# Mutational analysis of a minibinder against β-hydroxyacyl-ACP dehydratase

The target is a β-hydroxyacyl-ACP dehydratase from the Bacillus cereus group, an enzyme of fatty acid synthesis. Its site comprises an exposed β-strand edge, the start of a helix and loops rich in aromatic residues. All structures and binding effects described here are computed, not measured.

Target sequence: MNISELSPSRKPWLMIDKIMELTQTTIVTKKNITNSDYFLEGHFPNYSIFPGMLLLEGVIQSINVFFTIGNIRVKGQAQSVKSRFLKPVIPGDTVIYDVQMLEESNEEEFYFYAIGRVLGSAVFTTKLKFLMEDNQG

Starting binder, 85 residues: QPKEFQAADLDIDLNKGNDKESMGKQMLRVEIAQYGPKSKEDAKSLLKFVKKLESIEELKDSDSKIIKLAAELVAKILEKILENQ

Backbone model:
């Protein structure tokens, strides 16, 4: 399954590499972090750390794939995020984004909880809210 | 290698009228405190990175408004810090 066919995001702004699992309420994706990653240039001069902004973007892109496959129409951006960043992510790491749609979701508001993991250890967590798009607009 | 890592929190809600300065400082803390930049050179490099994000056309069309806003606000804070020396 080709991420490029399912994700509206395009290179170089493509922060997920592969869909590992997809259910009615979950999506699991991954991103390999390499020394040649475009966004590591200058982050930082003497060492490389994958930006926290891009970890969050990886989750958002995973959720957008989930919406696309589920034919769920939303306003197209996260309305809120609450995140905790726990460990640095560096070249050689593979980040697994384990994303779950929460039961408090309804026809107007969608809530997700995600854990990013490297070798099974949580490197960040985030909770996000999206709003349903009005179909008649 | 990062010298010291501390957990960093981000709590942003676009509908509550969050103070933009507070939002930018939270995201800056995520990128600096977590990743351990320790010098003005690291700050200059982070500014270069967030300006790179602002220039990406695919981000301008992205559904990730929070990321776009965070990059813009972090850039403004870093420019002010570096200008004042």

The binder pairs its strand with target residues Gln79 to Phe85, and its helices cover target Trp13, Phe39, Phe44 and Met53. Each mutant is made from the incumbent, the best binder so far, which is initially the starting design.

## 1. F49W, V74W

Binder Phe49 lies against target Phe39, His43, Pro51 and Leu54, and binder Val74 against target Met53. With tryptophan at both positions, the predicted interaction is greatly weakened. No reliable complex emerges, possibly because the larger rings crowd the interface.

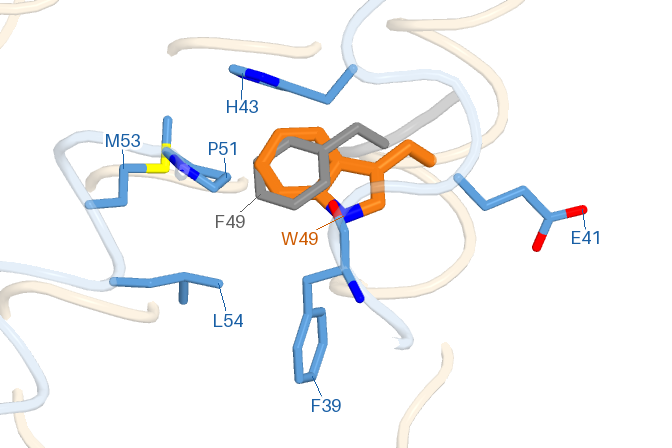
F49W laid onto the incumbent's pose, with the old side chain gray, the new one orange and target residues including Phe39, His43 and Pro51 blue. Each close-up shows one of several predicted models, with close polar atoms joined by dashes; the text goes by what most predictions agree on, which may be fewer bonds.

## 2. A8Y, L53F, D61Y

Binder Ala8 forms a backbone hydrogen bond with target Phe85, binder Leu53 touches target Trp13 and Phe39, and binder Asp61 has no stable contact. The mutant loses much of its predicted affinity. Its placement is uncertain, and any of the three added rings could be too bulky.

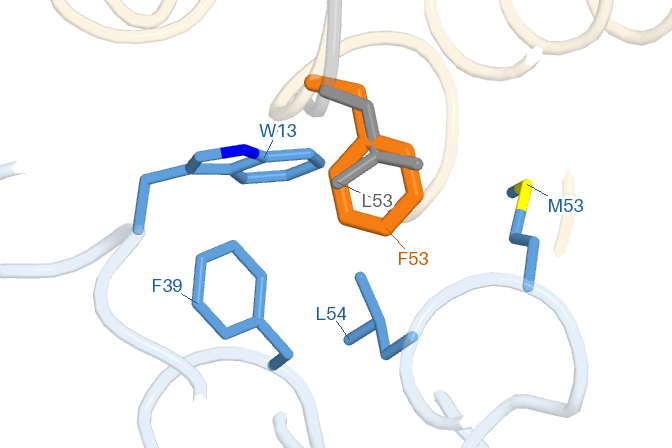
L53F with target Trp13, Phe39, Met53 and Leu54.

## 3. V30S, K52R, A71W

Binder Val30 rests on target Phe85, and binder Ala71 grazes target Met53. Binder Lys52 contacts target Tyr38, hydrogen-bonds to its backbone and forms a salt bridge with target Glu41. If these mutations are applied, binding is expected to fall sharply. No dependable pose shows why, although lost hydrophobic contact at 30 or crowding at 71 is plausible.

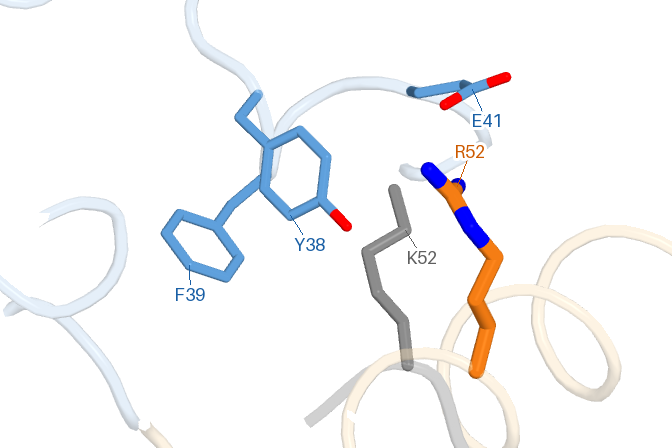
K52R laid onto the incumbent's pose, with target Tyr38, Phe39 and Glu41.

## 4. P2R, E31Q, K65Q

Binder Glu31 touches target Pro51 and Met53 and hydrogen-bonds to the target backbone at Gly52 and Met53. Binder Lys65 meets target Gln77, while binder Pro2 has no lasting partner. The mutant shows poorer predicted binding.

In the binder, Arg2 stays free and Gln65 keeps its contact. Gln31 still touches target Met53 but exchanges the backbone bonds for a bond to target His43. A neutral amide may suit the start of the target helix less well than a carboxylate.

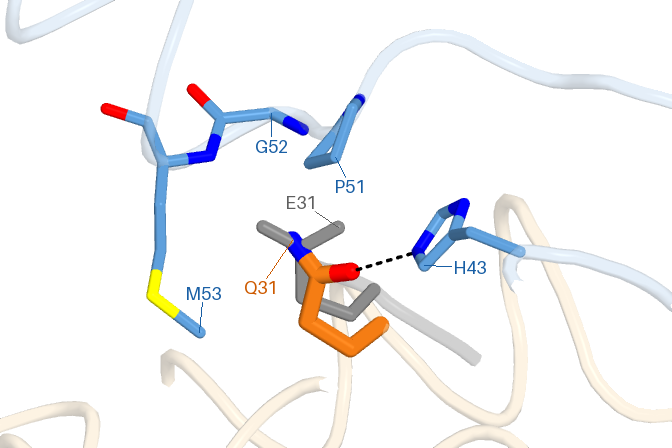
E31Q with target His43, Pro51, Gly52 and Met53.

## 5. A8Y, M27E, Y35V

Binder Ala8 pairs with target Phe85, binder Met27 touches target Met53, and binder Tyr35 lies on target Ile49 and Pro88. In this mutant, the modelled interaction is much weaker. The complex is poorly defined; placing a charge against the nonpolar target methionine is one possible cost.

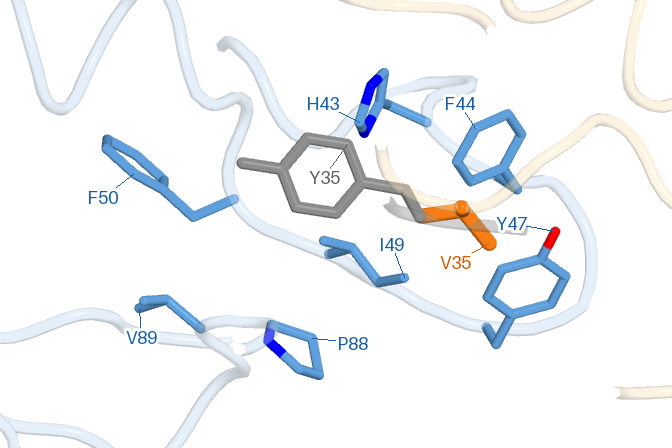
Y35V with target residues including Tyr47, Ile49 and Pro88.

## 6. Y35K, L53K

Lysines replace binder Tyr35, which contacts target Ile49 and Pro88, and binder Leu53, which contacts target Trp13 and Phe39. The mutant suffers a large loss of predicted affinity. It finds no convincing pose, perhaps because these hydrophobic patches cannot compensate for burying charged groups.

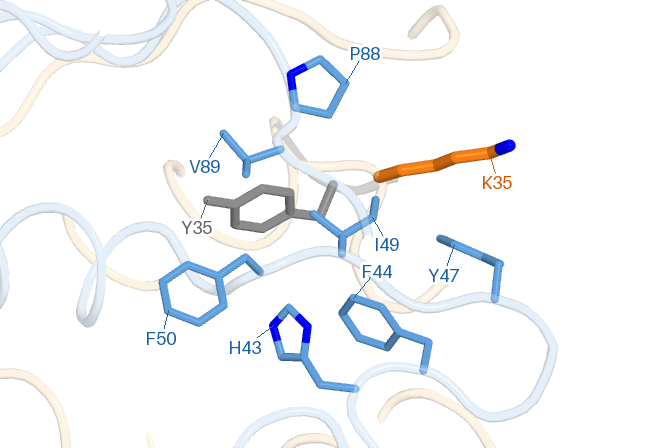
Y35K with target residues including Phe44, Ile49 and Pro88.

## 7. Y35G, I66R, A71L

Binder Tyr35 covers target Ile49 and Pro88, binder Ile66 sits on target Ala78, Ser80 and Val81, and binder Ala71 brushes target Met53. With all three mutated, computed binding drops steeply.

In the binder, Gly35 bonds through its backbone to target Tyr47, Arg66 only skims target Gln77 and Ala78, and Leu71 makes no stable contact. New contacts form elsewhere, but binder Glu31 loses its hydrogen bonds to the target helix. Reduced nonpolar packing probably contributes.

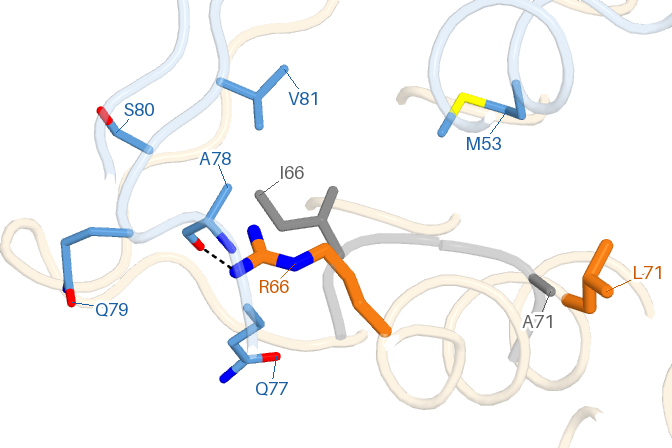
I66R and A71L with target Met53 and Gln77 to Val81.

## 8. E41N, L46Q

In the binder's second helix, Glu41 just reaches target Pro45 and Leu46 leans on target Phe44. The mutant shows weaker modelled binding. Binder Asn41 has no persistent contact, while binder Gln46 still meets Phe44, where a polar amide may be a poorer partner than leucine. Contacts with target Gly42 and Pro88 are also lost elsewhere.

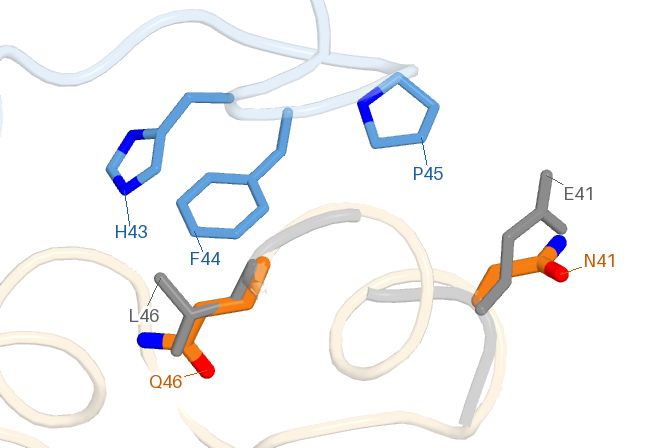
L46Q and E41N with target His43, Phe44 and Pro45.

## 9. L10F, Q34K, E58M

Binder Leu10 touches target Val81 and pairs with the backbone of target Ser83. Binder Gln34 grazes target Phe85, and binder Glu58 lies against target Arg10 and Trp13. The predicted interaction is severely weakened. Without a reliable structure, crowding at 10 and loss of negative charge at 58 remain conjectures.

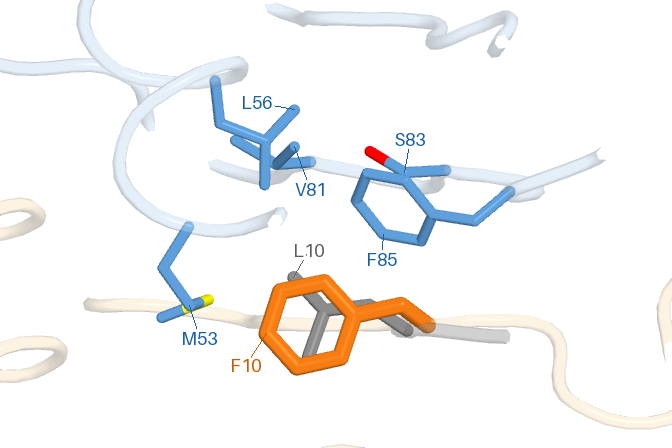
L10F with target Met53, Leu56, Val81, Ser83 and Phe85.

## 10. L14P, K52E

Binder Leu14 touches target Gln79 and shares a backbone hydrogen bond with it, while binder Lys52 engages target Tyr38 and Glu41. The mutant loses substantial predicted affinity and has no well-defined pose. Proline lacks the amide hydrogen used in strand pairing, and the new glutamate could repel target Glu41.

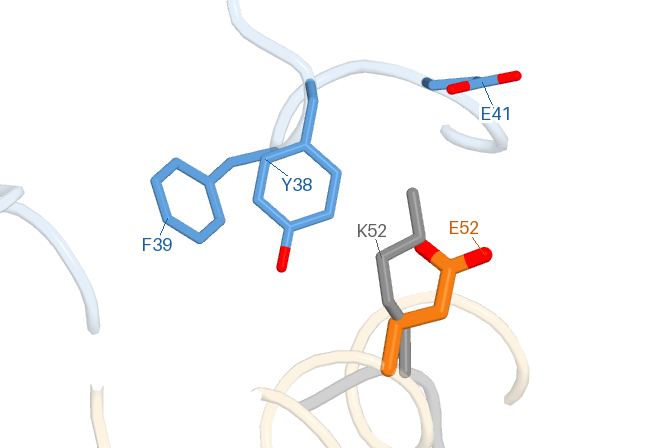
K52E with target Tyr38, Phe39 and Glu41.

## 11. A8P, L14W, Q34L

Binder Ala8 and Leu14 hold the ends of the strand pairing, at target Phe85 and Gln79, and binder Gln34 lightly contacts the same phenylalanine. If all three are mutated, binding is predicted to fall greatly. The binder cannot be placed with confidence; proline at one end and a bulky ring at the other may disturb the pairing.

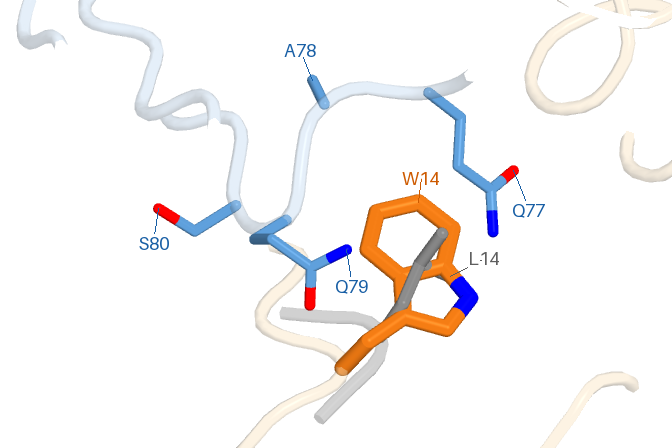
L14W with target Gln77 to Ser80.

## 12. D9V, L14P

Binder Asp9 forms a salt bridge with target Arg84, and binder Leu14 pairs with target Gln79. The mutant shows far poorer predicted binding, with no trustworthy pose. Valine cannot form the salt bridge, and the similar result for mutant 10 casts suspicion on L14P without isolating it.

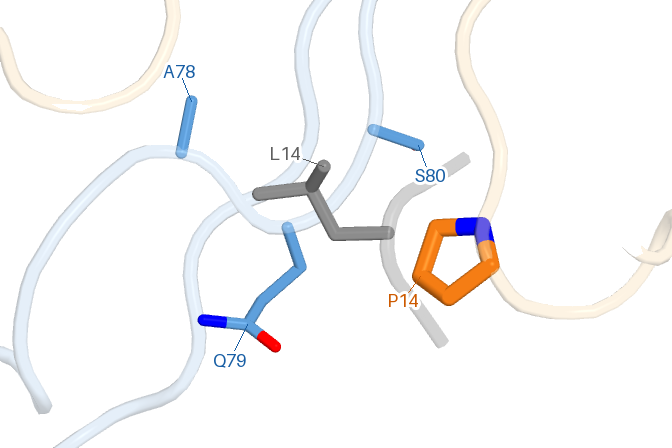
L14P with target Ala78, Gln79 and Ser80.

## 13. E31F, A33G

Binder Glu31 lies on target Pro51 and Met53 and bonds to the start of the target helix, while binder Ala33 has no regular contact. In this mutant, the predicted interaction is greatly strengthened, and it becomes the incumbent.

Binder Phe31 covers target Pro51 and Met53, and its backbone bonds to target His43. Binder Leu10 and Val30 now also reach Met53, although binder Tyr35 and Pro37 lose their packing against the target. A fuller hydrophobic cluster may outweigh the lost glutamate bonds, a compensation that glutamine could not offer in mutant 4. Binder Gly33 makes no stable contact but may help the loop adjust, so neither mutation can be credited alone.

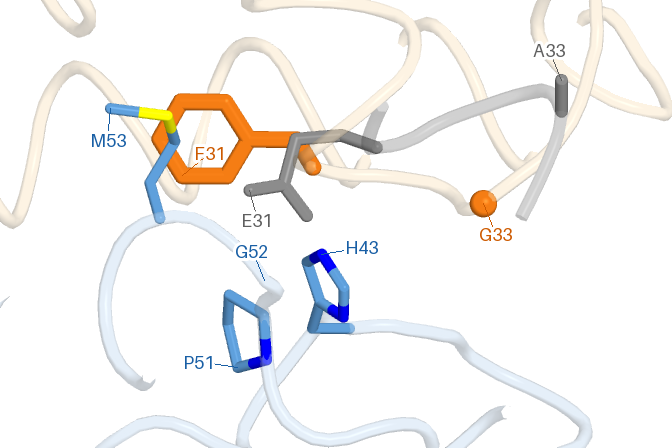
E31F and A33G with target His43, Pro51, Gly52 and Met53.

## 14. I32A, K52R, L59F

Binder Ile32 touches target Phe44, binder Lys52 engages target Tyr38 and Glu41, and binder Leu59 meets target Trp13. The mutant gains predicted affinity and becomes the incumbent, retaining E31F and A33G.

Binder Ala32 and Phe59 keep the same partners. Binder Arg52 lies along target Tyr38 and Glu41, bonding to the latter's backbone in place of the salt bridge. Aromatic packing on target Trp13 may explain the gain, but the effects are not separated. K52R also occurs in mutant 3, which suggests that its companions or context caused that loss.

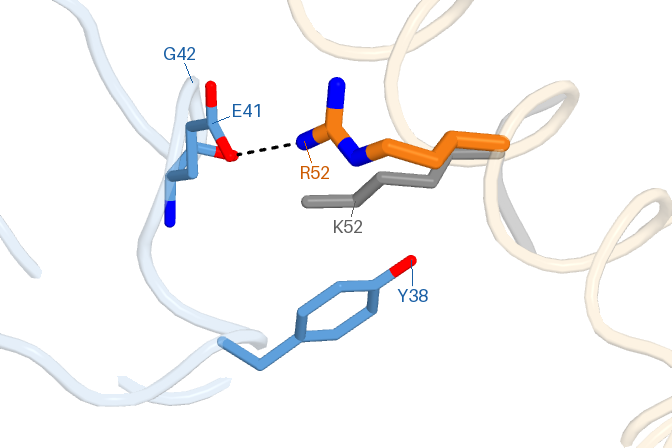
K52R with target Tyr38, Glu41 and Gly42.

## 15. L46F, R52K, E58D

In the incumbent, Leu46 skims target Gly42 to Phe44, Arg52 contacts target Tyr38 and Glu41, and Glu58 lies along target Arg10 to Pro12. With these mutations, binding is expected to go down.

Binder Phe46 contacts target His43 and Phe44, binder Lys52 recovers its salt bridge, and binder Asp58 forms another with target Arg10. These added contacts do not explain the decline. The loss of hydrogen bonds from binder Ser64 to target Trp13 and Glu57 may contribute.

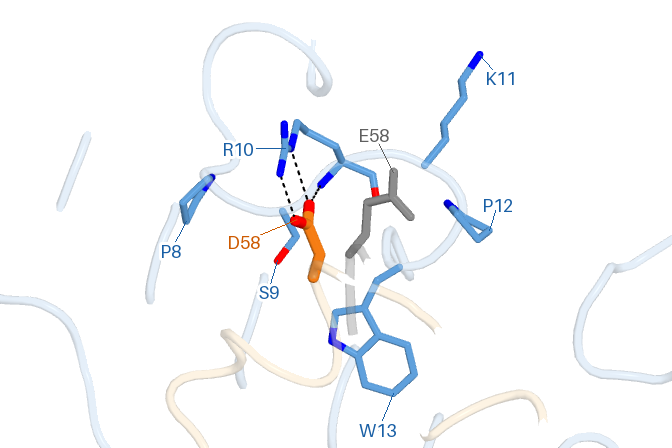
E58D with target Pro8 to Trp13, including Arg10.

## 16. D11E, E58K, F59I

Binder Asp11 touches target Lys82, binder Glu58 borders target Arg10 to Pro12, and binder Phe59 rests on target Trp13. The mutant shows much poorer computed binding. Binder Glu11 and Ile59 retain their partners, but binder Lys58 hardly reaches target Lys11. Repulsion from this basic loop is a likely cause, perhaps compounded by removal of the ring at 59.

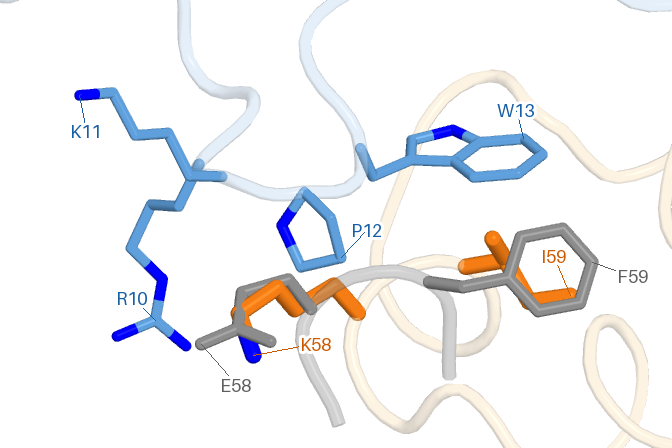
E58K and F59I with target Arg10, Lys11, Pro12 and Trp13.

## 17. E4Y, L10Y

Binder Glu4 has no consistent contact, whereas binder Leu10 touches target Met53 and Val81 and pairs with target Ser83. The predicted interaction is greatly weakened in this mutant.

Binder Tyr4 only brushes target Pro88. Binder Tyr10 keeps the backbone bond but leaves Met53 and Val81 for target Leu56, and binder Ile12 loses its packing on Val81. Together with mutant 9, this suggests that aromatic rings fit poorly at position 10.

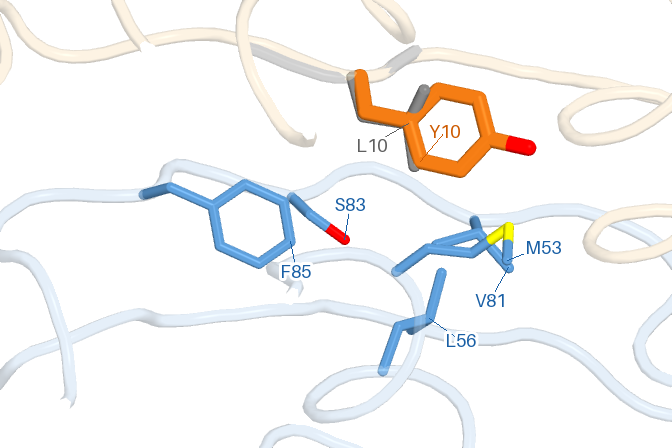
L10Y with target Met53, Leu56, Val81, Ser83 and Phe85.

## Final design and target preferences

The best design is mutant 14, which carries E31F, I32A, A33G, K52R and L59F. It is predicted to bind far better than the starting design, and its interface is modelled with confidence.

Final sequence: QPKEFQAADLDIDLNKGNDKESMGKQMLRVFAGQYGPKSKEDAKSLLKFVKRLESIEEFKDSDSKIIKLAAELVAKILEKILENQ

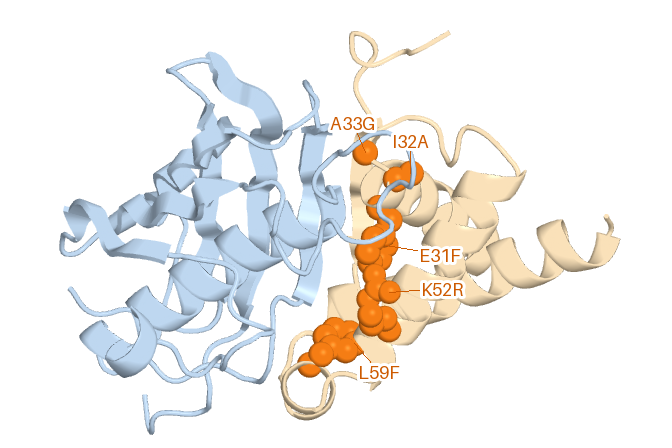
The final complex, with the target pale blue, the binder pale orange and side chains that differ from the start as orange spheres.

The predictions favor a binder that pairs with the target's strand edge through the backbones of binder positions 8, 10, 12 and 14, with binder Asp9 opposite target Arg84. They also favor a hydrophobic cluster around target Met53, supplied by binder Leu10, Val30, Phe31, Ile67 and Ala70, with binder Ile66 on target Val81.

At the target's loops, the preferred design places binder Phe49 and Leu53 on target Phe39, binder Phe59 on target Trp13, and binder Arg52 along target Tyr38 and Glu41. Binder Glu58 offers an acidic side chain to target Arg10 and Lys11, and binder Ser64 hydrogen-bonds to target Trp13 and Glu57.

The predictions disfavor proline at binder positions 8 and 14, aromatic rings at 10, tryptophan at 49, 71 or 74, positive charge at 58, and polar or charged replacements at 27, 30, 46, 53 and 66. Because every mutant combines mutations, these preferences for individual positions remain inferences.